# Nanobody mutations against small ribosomal subunit protein bS20

Target, bS20 from Bacteria candidate phyla: MPKSKSVLKRIRQNRKRYLENRSKKRRLRTMMKKLLTTDKREEAQKLLPMVQSIIDKSVQDRIIHKNTAARYKRKLYHHLASLP

Starting nanobody, numbered sequentially along the chain: QVQLQESGGGLVQAGGSLRLSCAGSGRIENLLLVAWFRQAPGKEREFVSSILMADGTTVYRDSVKGRFTIARDNAANAVYLQMNSLKPEDTAVYYCAAIGPRNFRLYWGQGTQVTVSS

Co-folded model of the target and the binder:
């Protein structure tokens, strides 16, 4: 049986959402890595507000669970504290 | 602006214990994080331990795990570093440091000397 117009639209919308979520996850991982590999306090301090915002948005967009976000934030804060 | 004052340093025999205190000019519970650093003569300052003020999670340098305990006491407005089983290599000036919640600046105390004799 051929698929209905509503089924095909739903398939297209699901594909679009999947690609957007994949891109958001990649951005989160990239920004986390950038901050966590920075050895200079000044650079990490400048990055932290941006990375926090991305983490919070990722929870709002259901890309990550709030528990994951809390774990990521703890990692960032302890990294910043470890820099001289 | 946060002002920090360390206390509790001194001379102790190897195997002994000391408790360092870090007091703030403001309420320490409003800080994001409090940390301890140390610097031995001729060496770079190194991280020792940190505590997140919101949830009490802690991190330790590997060489002090199991010997040192960082803890907060909001009623006393202080963060402590309990140092047990001290070794001569723990000899250093110990600095308290804090990160505020809004600007993420690290504020430093003046330091307190810890000397461990063999």
């Amino acid at each position: 049986m051929p698929k209905s117009k509503s089924v095909l639209k739903r398939i297209r919308q699901n594909r679009k959402r999947y690609l957007e979520n994949r891109s958001k996850k990649r951005r989160l991982r990239t920004m986390m890595k950038k901050l966590l590999t920075t050895d200079k306090r000044e650079e990490a301090q400048k990055l932290l507000p941006m990375v926090q915002s991305i983490i919070d948005k990722s929870v709002q967009d259901r890309i990550i669970h709030k528990n994951t976000a809390a774990r990521y934030k703890r990692k960032l804060y302890h990294h910043l504290a470890s820099l001289p | 602006q946060v002002q920090l004052q360390e206390s509790g340093g001194g001379l102790v025999q190897a195997g002994g214990s000391l408790r360092l205190s870090c007091a703030g000019s403001g309420r320490i519970e409003n800080l994001l994080l409090v940390a301890w650093f140390r610097q031995a003569p001729g060496k770079e300052r190194e991280f020792v331990s940190s505590i997140l003020m919101a949830d009490g999670t802690t991190v330790y340098r590997d060489s002090v795990k199991g010997r040192f305990t960082i803890a907060r006491d909001n009623a006393a407005n202080a963060v402590y570093l309990q140092m047990n089983s001290l070794k001569p290599e723990d000899t250093a000036v110990y600095y308290c440091a804090a990160i505020g919640p809004r600007n993420f600046r690290l504020y430093w105390g003046q330091g307190t000397q810890v000397t461990v004799s063999s």

All structures and changes in binding described here are computed predictions, not measurements.

## Trial 1: Ser50Thr

Problem: The starting binder is the working design. It has no reliable pose on the target, so Ser50 in its CDR2 loop has no known contacts. Is Ser50Thr predicted to strengthen or weaken binding?

Solution: It is predicted to weaken it and is dropped. The pose stays uncertain, so contacts cannot explain why.

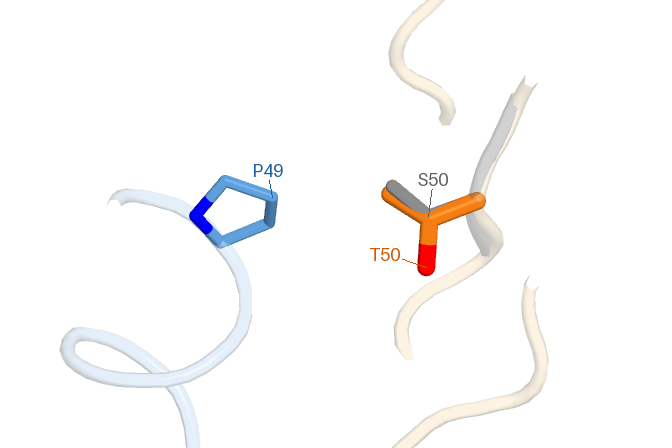
Ser50Thr near target Pro49, with the old binder laid onto the new pose, the old side chain gray, the new one orange and target residues blue. Throughout, dashed lines are the polar contacts of just the one model drawn; the text follows the consensus of the predictions, so the two can differ.

## Trial 2: Leu33Arg

Problem: Binder Leu33, in CDR1, has no established partners either. Is Leu33Arg worth synthesizing for tighter binding?

Solution: No, it is expected to bind worse and is set aside. No dependable pose emerges, though added positive charge may suit this basic target poorly.

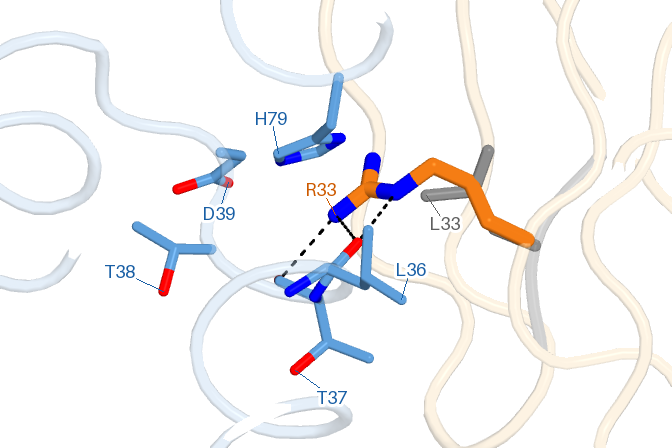
Leu33Arg with target Leu36, Thr37, Thr38, Asp39 and His79, the old binder laid onto the new pose.

## Trial 3: Ala35Arg

Problem: Binder Ala35, in CDR1, also lacks defined contacts. How does Ala35Arg affect binding?

Solution: Unfavourably: predicted binding suffers, and Ala35 stays. The binder's placement remains unresolved, leaving the cause open.

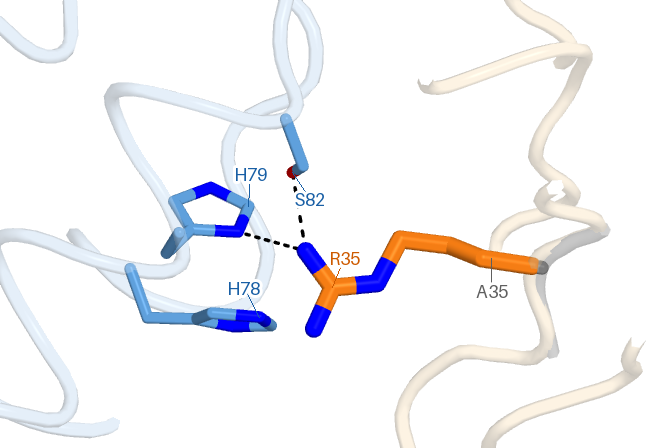
Ala35Arg with target His78, His79 and Ser82, the old binder laid onto the new pose.

## Trial 4: Asp55Ile

Problem: Binder Asp55, in CDR2, has no assignable partner. Will Asp55Ile let the binder engage the target more strongly?

Solution: No, less strongly in the prediction, so Asp55 stays. Losing a negative charge may hurt against a basic target, but there is no trustworthy pose to check this against.

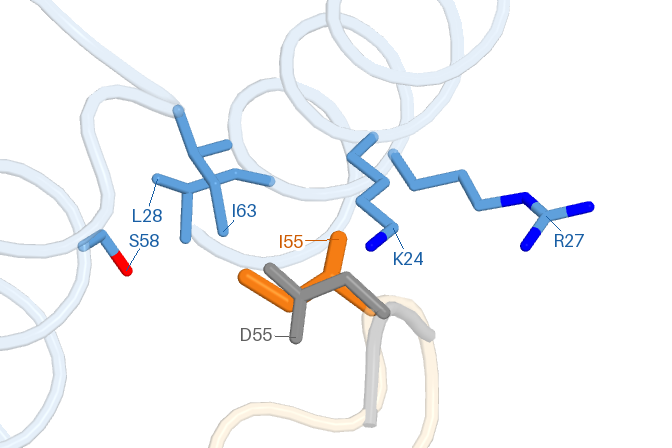
Asp55Ile with target Lys24, Arg27, Leu28, Ser58 and Ile63, the old binder laid onto the new pose.

## Trial 5: Thr57Ser

Problem: What binder Thr57 touches from CDR2 is likewise unknown. Is Thr57Ser predicted to strengthen or weaken binding?

Solution: It is predicted to strengthen it greatly and enters the working design. The binder now adopts a credible pose on the target's C-terminal helix. Ser57 rests against target Arg74 and hydrogen-bonds to His78, through both backbone and side-chain interactions. Threonine's extra methyl group may have obstructed this close approach.

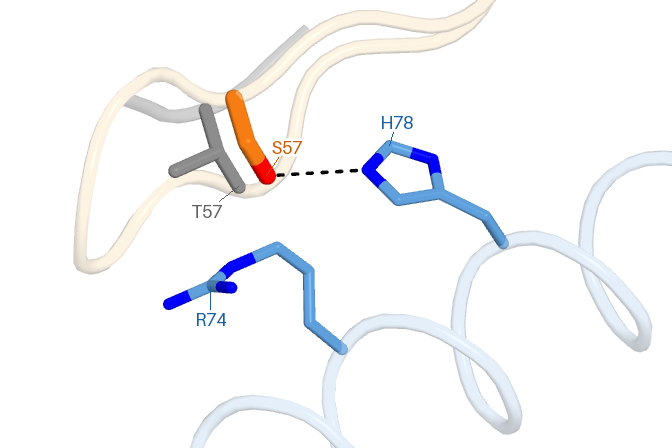
Thr57Ser with target Arg74 and His78.

## Trial 6: Leu33Ile

Problem: In the working design, binder Leu33 lies against target Tyr77, His78 and Ala81. Is Leu33Ile worth synthesizing?

Solution: Yes, likely so: predicted binding improves, and Ile33 joins Ser57 in the working design. Its partners are unchanged, so contacts alone do not explain the gain. Isoleucine remains hydrophobic, unlike the arginine tried earlier, and its branching may fit this patch more snugly than leucine's.

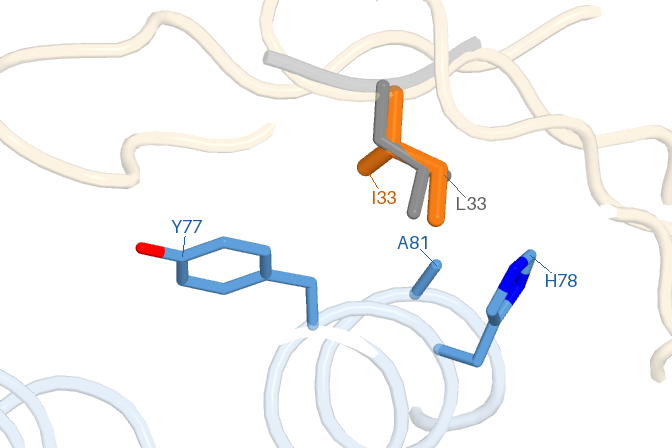
Leu33Ile with target Tyr77, His78 and Ala81.

## Trial 7: Leu32Tyr

Problem: Binder Leu32, in CDR1, touches target Tyr77. What is the effect of Leu32Tyr?

Solution: Strongly unfavourable: predicted binding falls sharply, and Leu32 stays. The variant has no reliable pose, perhaps because a bulky ring with a polar tip cannot fit where leucine does.

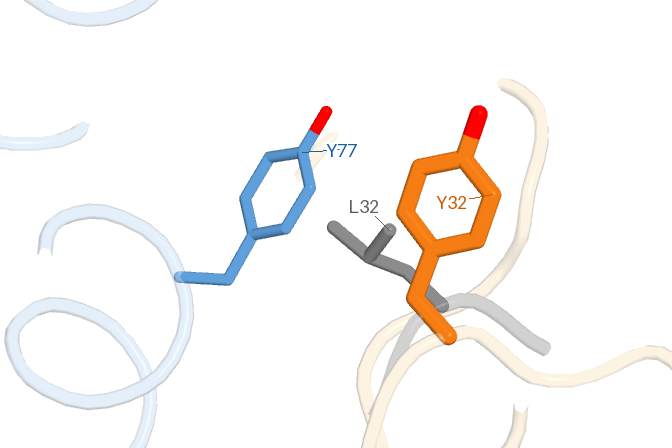
Leu32Tyr with target Tyr77.

## Trial 8: Ser50Thr

Problem: Binder Ser50 now hydrogen-bonds to target His78. In this setting, will Ser50Thr give stronger engagement?

Solution: No, modelled binding is weaker, and Ser50 stays. Thr50 keeps the hydrogen bond and reaches target Ala81, but binder Phe47 loses its own contact with Ala81. The added methyl group probably crowds a tight space.

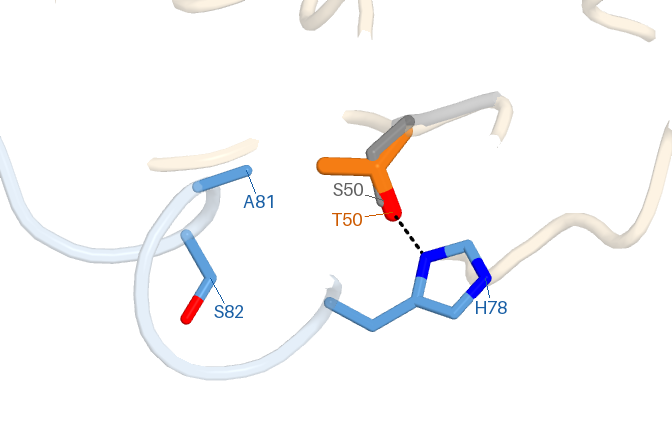
Ser50Thr with target His78, Ala81 and Ser82.

## Trial 9: Asp55Gly

Problem: Binder Asp55 forms a salt bridge with target Arg74. Is Asp55Gly predicted to strengthen or weaken binding?

Solution: It is predicted to weaken it severely and is discarded. The pose becomes uncertain. Glycine, like isoleucine earlier, has no charge to pair with arginine, which suggests that the salt bridge helps anchor the binder.

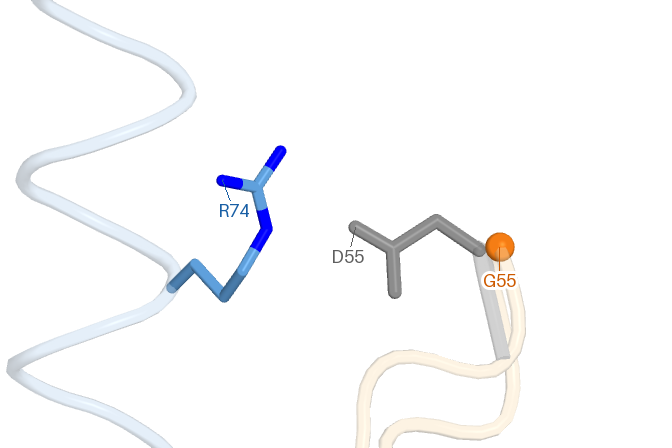
Asp55Gly with target Arg74, the variant laid onto the earlier design's pose.

## Trial 10: Ser57Asp

Problem: Binder Ser57 sits against target Arg74 and hydrogen-bonds to His78. Is Ser57Asp worth synthesizing?

Solution: Probably not; predicted binding looks unchanged, so Ser57 stays. Asp57 makes the same contacts, without a new salt bridge to target Arg74. Serine and aspartate are both small, polar and, unlike threonine, unbranched at the beta carbon, so shape may matter more here than charge.

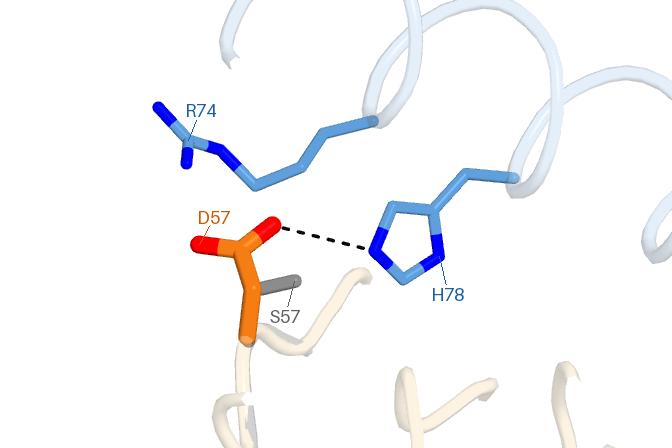
Ser57Asp with target Arg74 and His78.

## Trial 11: Phe104Arg

Problem: Binder Phe104, in CDR3, covers target Leu48, Pro49 and Leu80. How does Phe104Arg affect binding?

Solution: Very unfavourably: predicted binding drops steeply, and Phe104 stays. Arg104 still touches target Leu48 and gains a backbone hydrogen bond with Gln45 and a hydrogen bond with Gln52, but it leaves Pro49 and Leu80. Binder Ser57 also loses contact with target Arg74. The new polar bonds apparently cannot replace an aromatic ring on a hydrophobic patch.

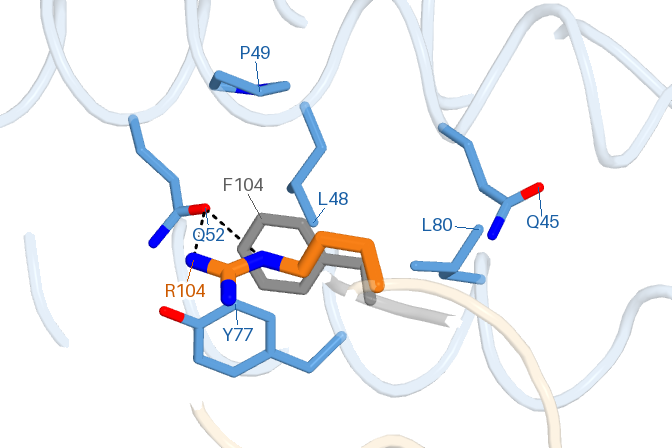
Phe104Arg with target Gln45, Leu48, Pro49, Gln52, Tyr77 and Leu80.

## Trial 12: Leu106Phe

Problem: Binder Leu106, in CDR3, leans on target Arg41. Will Leu106Phe give stronger engagement?

Solution: No, predicted binding is about as strong, so Leu106 stays. Phe106 touches target Leu80 as well as Arg41, and binder Phe104 gains a backbone hydrogen bond with target Gln45. However, binder Trp108 loses contact with target Pro84, and these changes may cancel out.

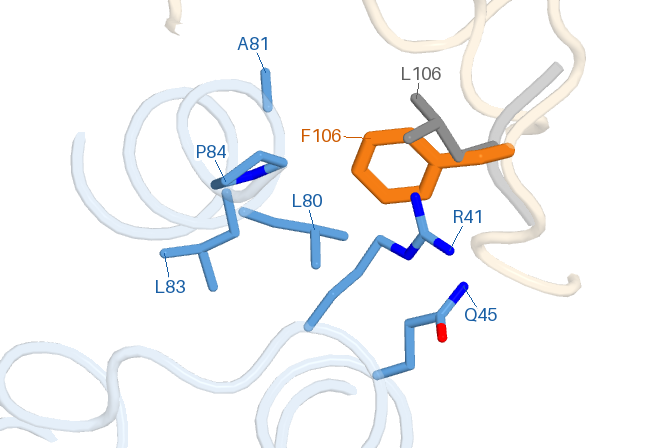
Leu106Phe with target Arg41, Gln45, Leu80, Ala81, Leu83 and Pro84.

## Trial 13: Ser50Tyr

Problem: Binder Ser50 offers its hydroxyl to target His78. Is Ser50Tyr predicted to strengthen or weaken binding?

Solution: It is predicted to weaken it greatly and is not kept. No dependable pose remains. Tyrosine has a hydroxyl too, but carries it on a ring that is probably too large for a site where even threonine is unfavourable.

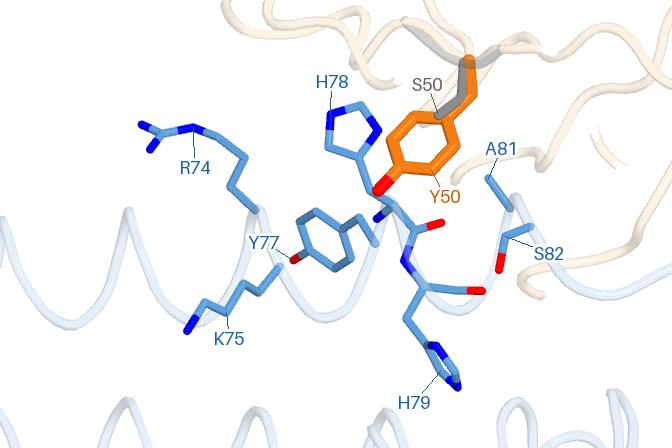
Ser50Tyr with target Arg74, Lys75, Tyr77, His78, His79, Ala81 and Ser82, the variant laid onto the earlier design's pose.

## Trial 14: Ile99Val

Problem: Binder Ile99, in CDR3, contacts target Leu80 and Ala81. Is Ile99Val worth synthesizing?

Solution: Probably not; computed binding is about the same, and Ile99 stays. The shorter valine reaches only target Ala81. Meanwhile, binder Phe104 gains a backbone hydrogen bond with target Arg41, and binder Leu106 meets target Pro84, which may make up the loss.

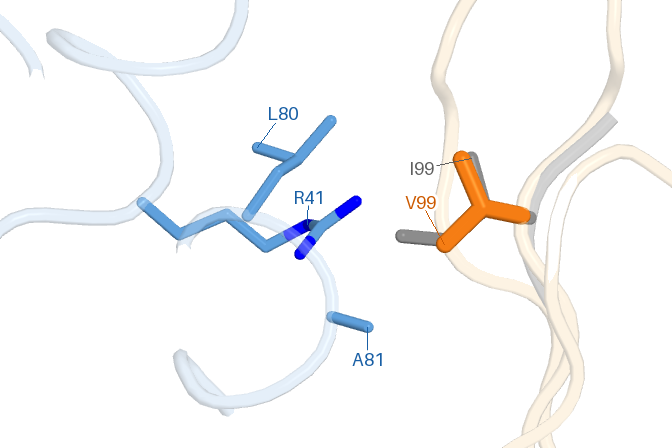
Ile99Val with target Arg41, Leu80 and Ala81.

## Trial 15: Ser50Ile

Problem: Binder Ser50 remains hydrogen-bonded to target His78. What is the effect of Ser50Ile?

Solution: Strongly unfavourable: predicted binding is far worse, and Ser50 stays. The binder can no longer be placed reliably. Isoleucine adds bulk and removes the hydroxyl. Together with threonine and tyrosine, it suggests that this position needs a very small hydrogen-bonding side chain.

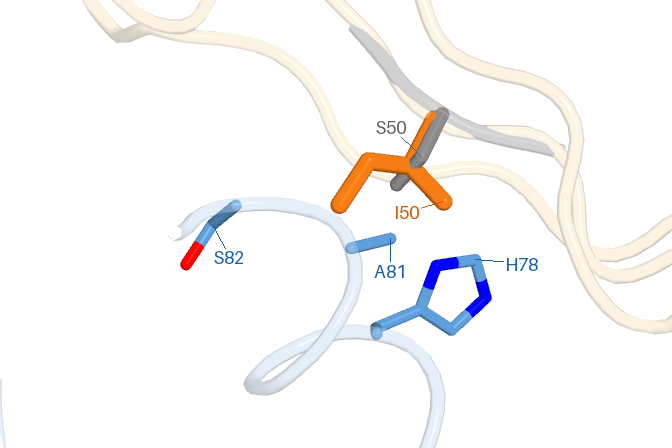
Ser50Ile with target His78, Ala81 and Ser82, the variant laid onto the earlier design's pose.

## Trial 16: Val59Leu

Problem: Binder Val59, in CDR2, touches target His78. Will Val59Leu give stronger engagement?

Solution: No, predicted binding is about as strong, so Val59 stays. Leu59 keeps the contact, and binder Asp55 additionally packs against target Arg74. Either aliphatic side chain seems to serve.

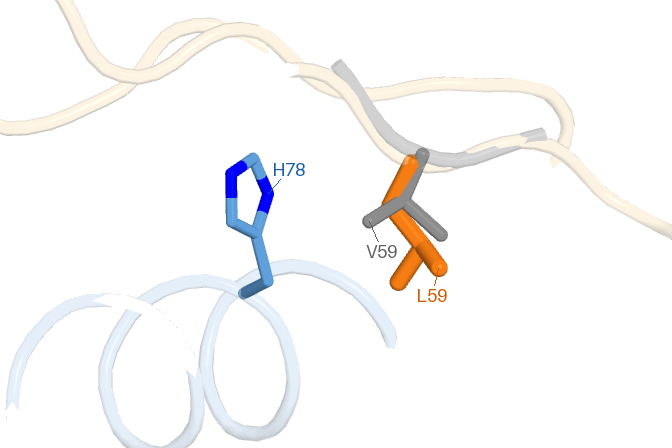
Val59Leu with target His78.

## The final design

The best design carries Thr57Ser and Leu33Ile. It has a confidently modelled interface and is predicted to bind far better than the start.

Final nanobody: QVQLQESGGGLVQAGGSLRLSCAGSGRIENLLIVAWFRQAPGKEREFVSSILMADGSTVYRDSVKGRFTIARDNAANAVYLQMNSLKPEDTAVYYCAAIGPRNFRLYWGQGTQVTVSS

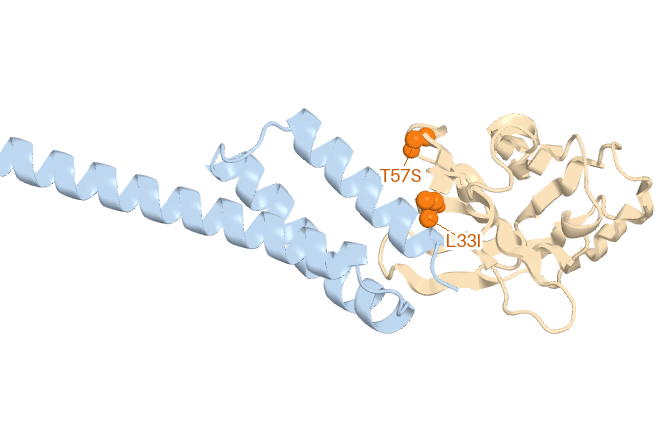
The whole final complex, with the target pale blue, the binder pale orange and the side chains that differ from the start as orange spheres.

## What the target wants from a binder

The predictions favour small polar side chains in CDR2, facing target Arg74 and His78. That means serine at binder position 50, aspartate at 55 for the salt bridge, and serine or aspartate at 57.

Around these, they favour hydrophobic packing. Binder Leu32 meets target Tyr77, Ile33 meets Tyr77, His78 and Ala81, and Phe104 covers Leu48, Pro49 and Leu80. Binder positions 59, 99 and 106 each tolerate the hydrophobic swap tried, with no predicted gain. Binder Leu52 touches target Arg74 and Tyr77, while framework Phe37, Phe47 and Trp108 share the stretch from target Ala81 to Pro84, though none of these binder residues was varied.

The predictions argue against extra bulk at binder positions 32 and 50, threonine at 57, loss of the acid at 55, and arginine at 104. Arginine at 33 or 35 also fares worse, although both were tried only without a reliable pose.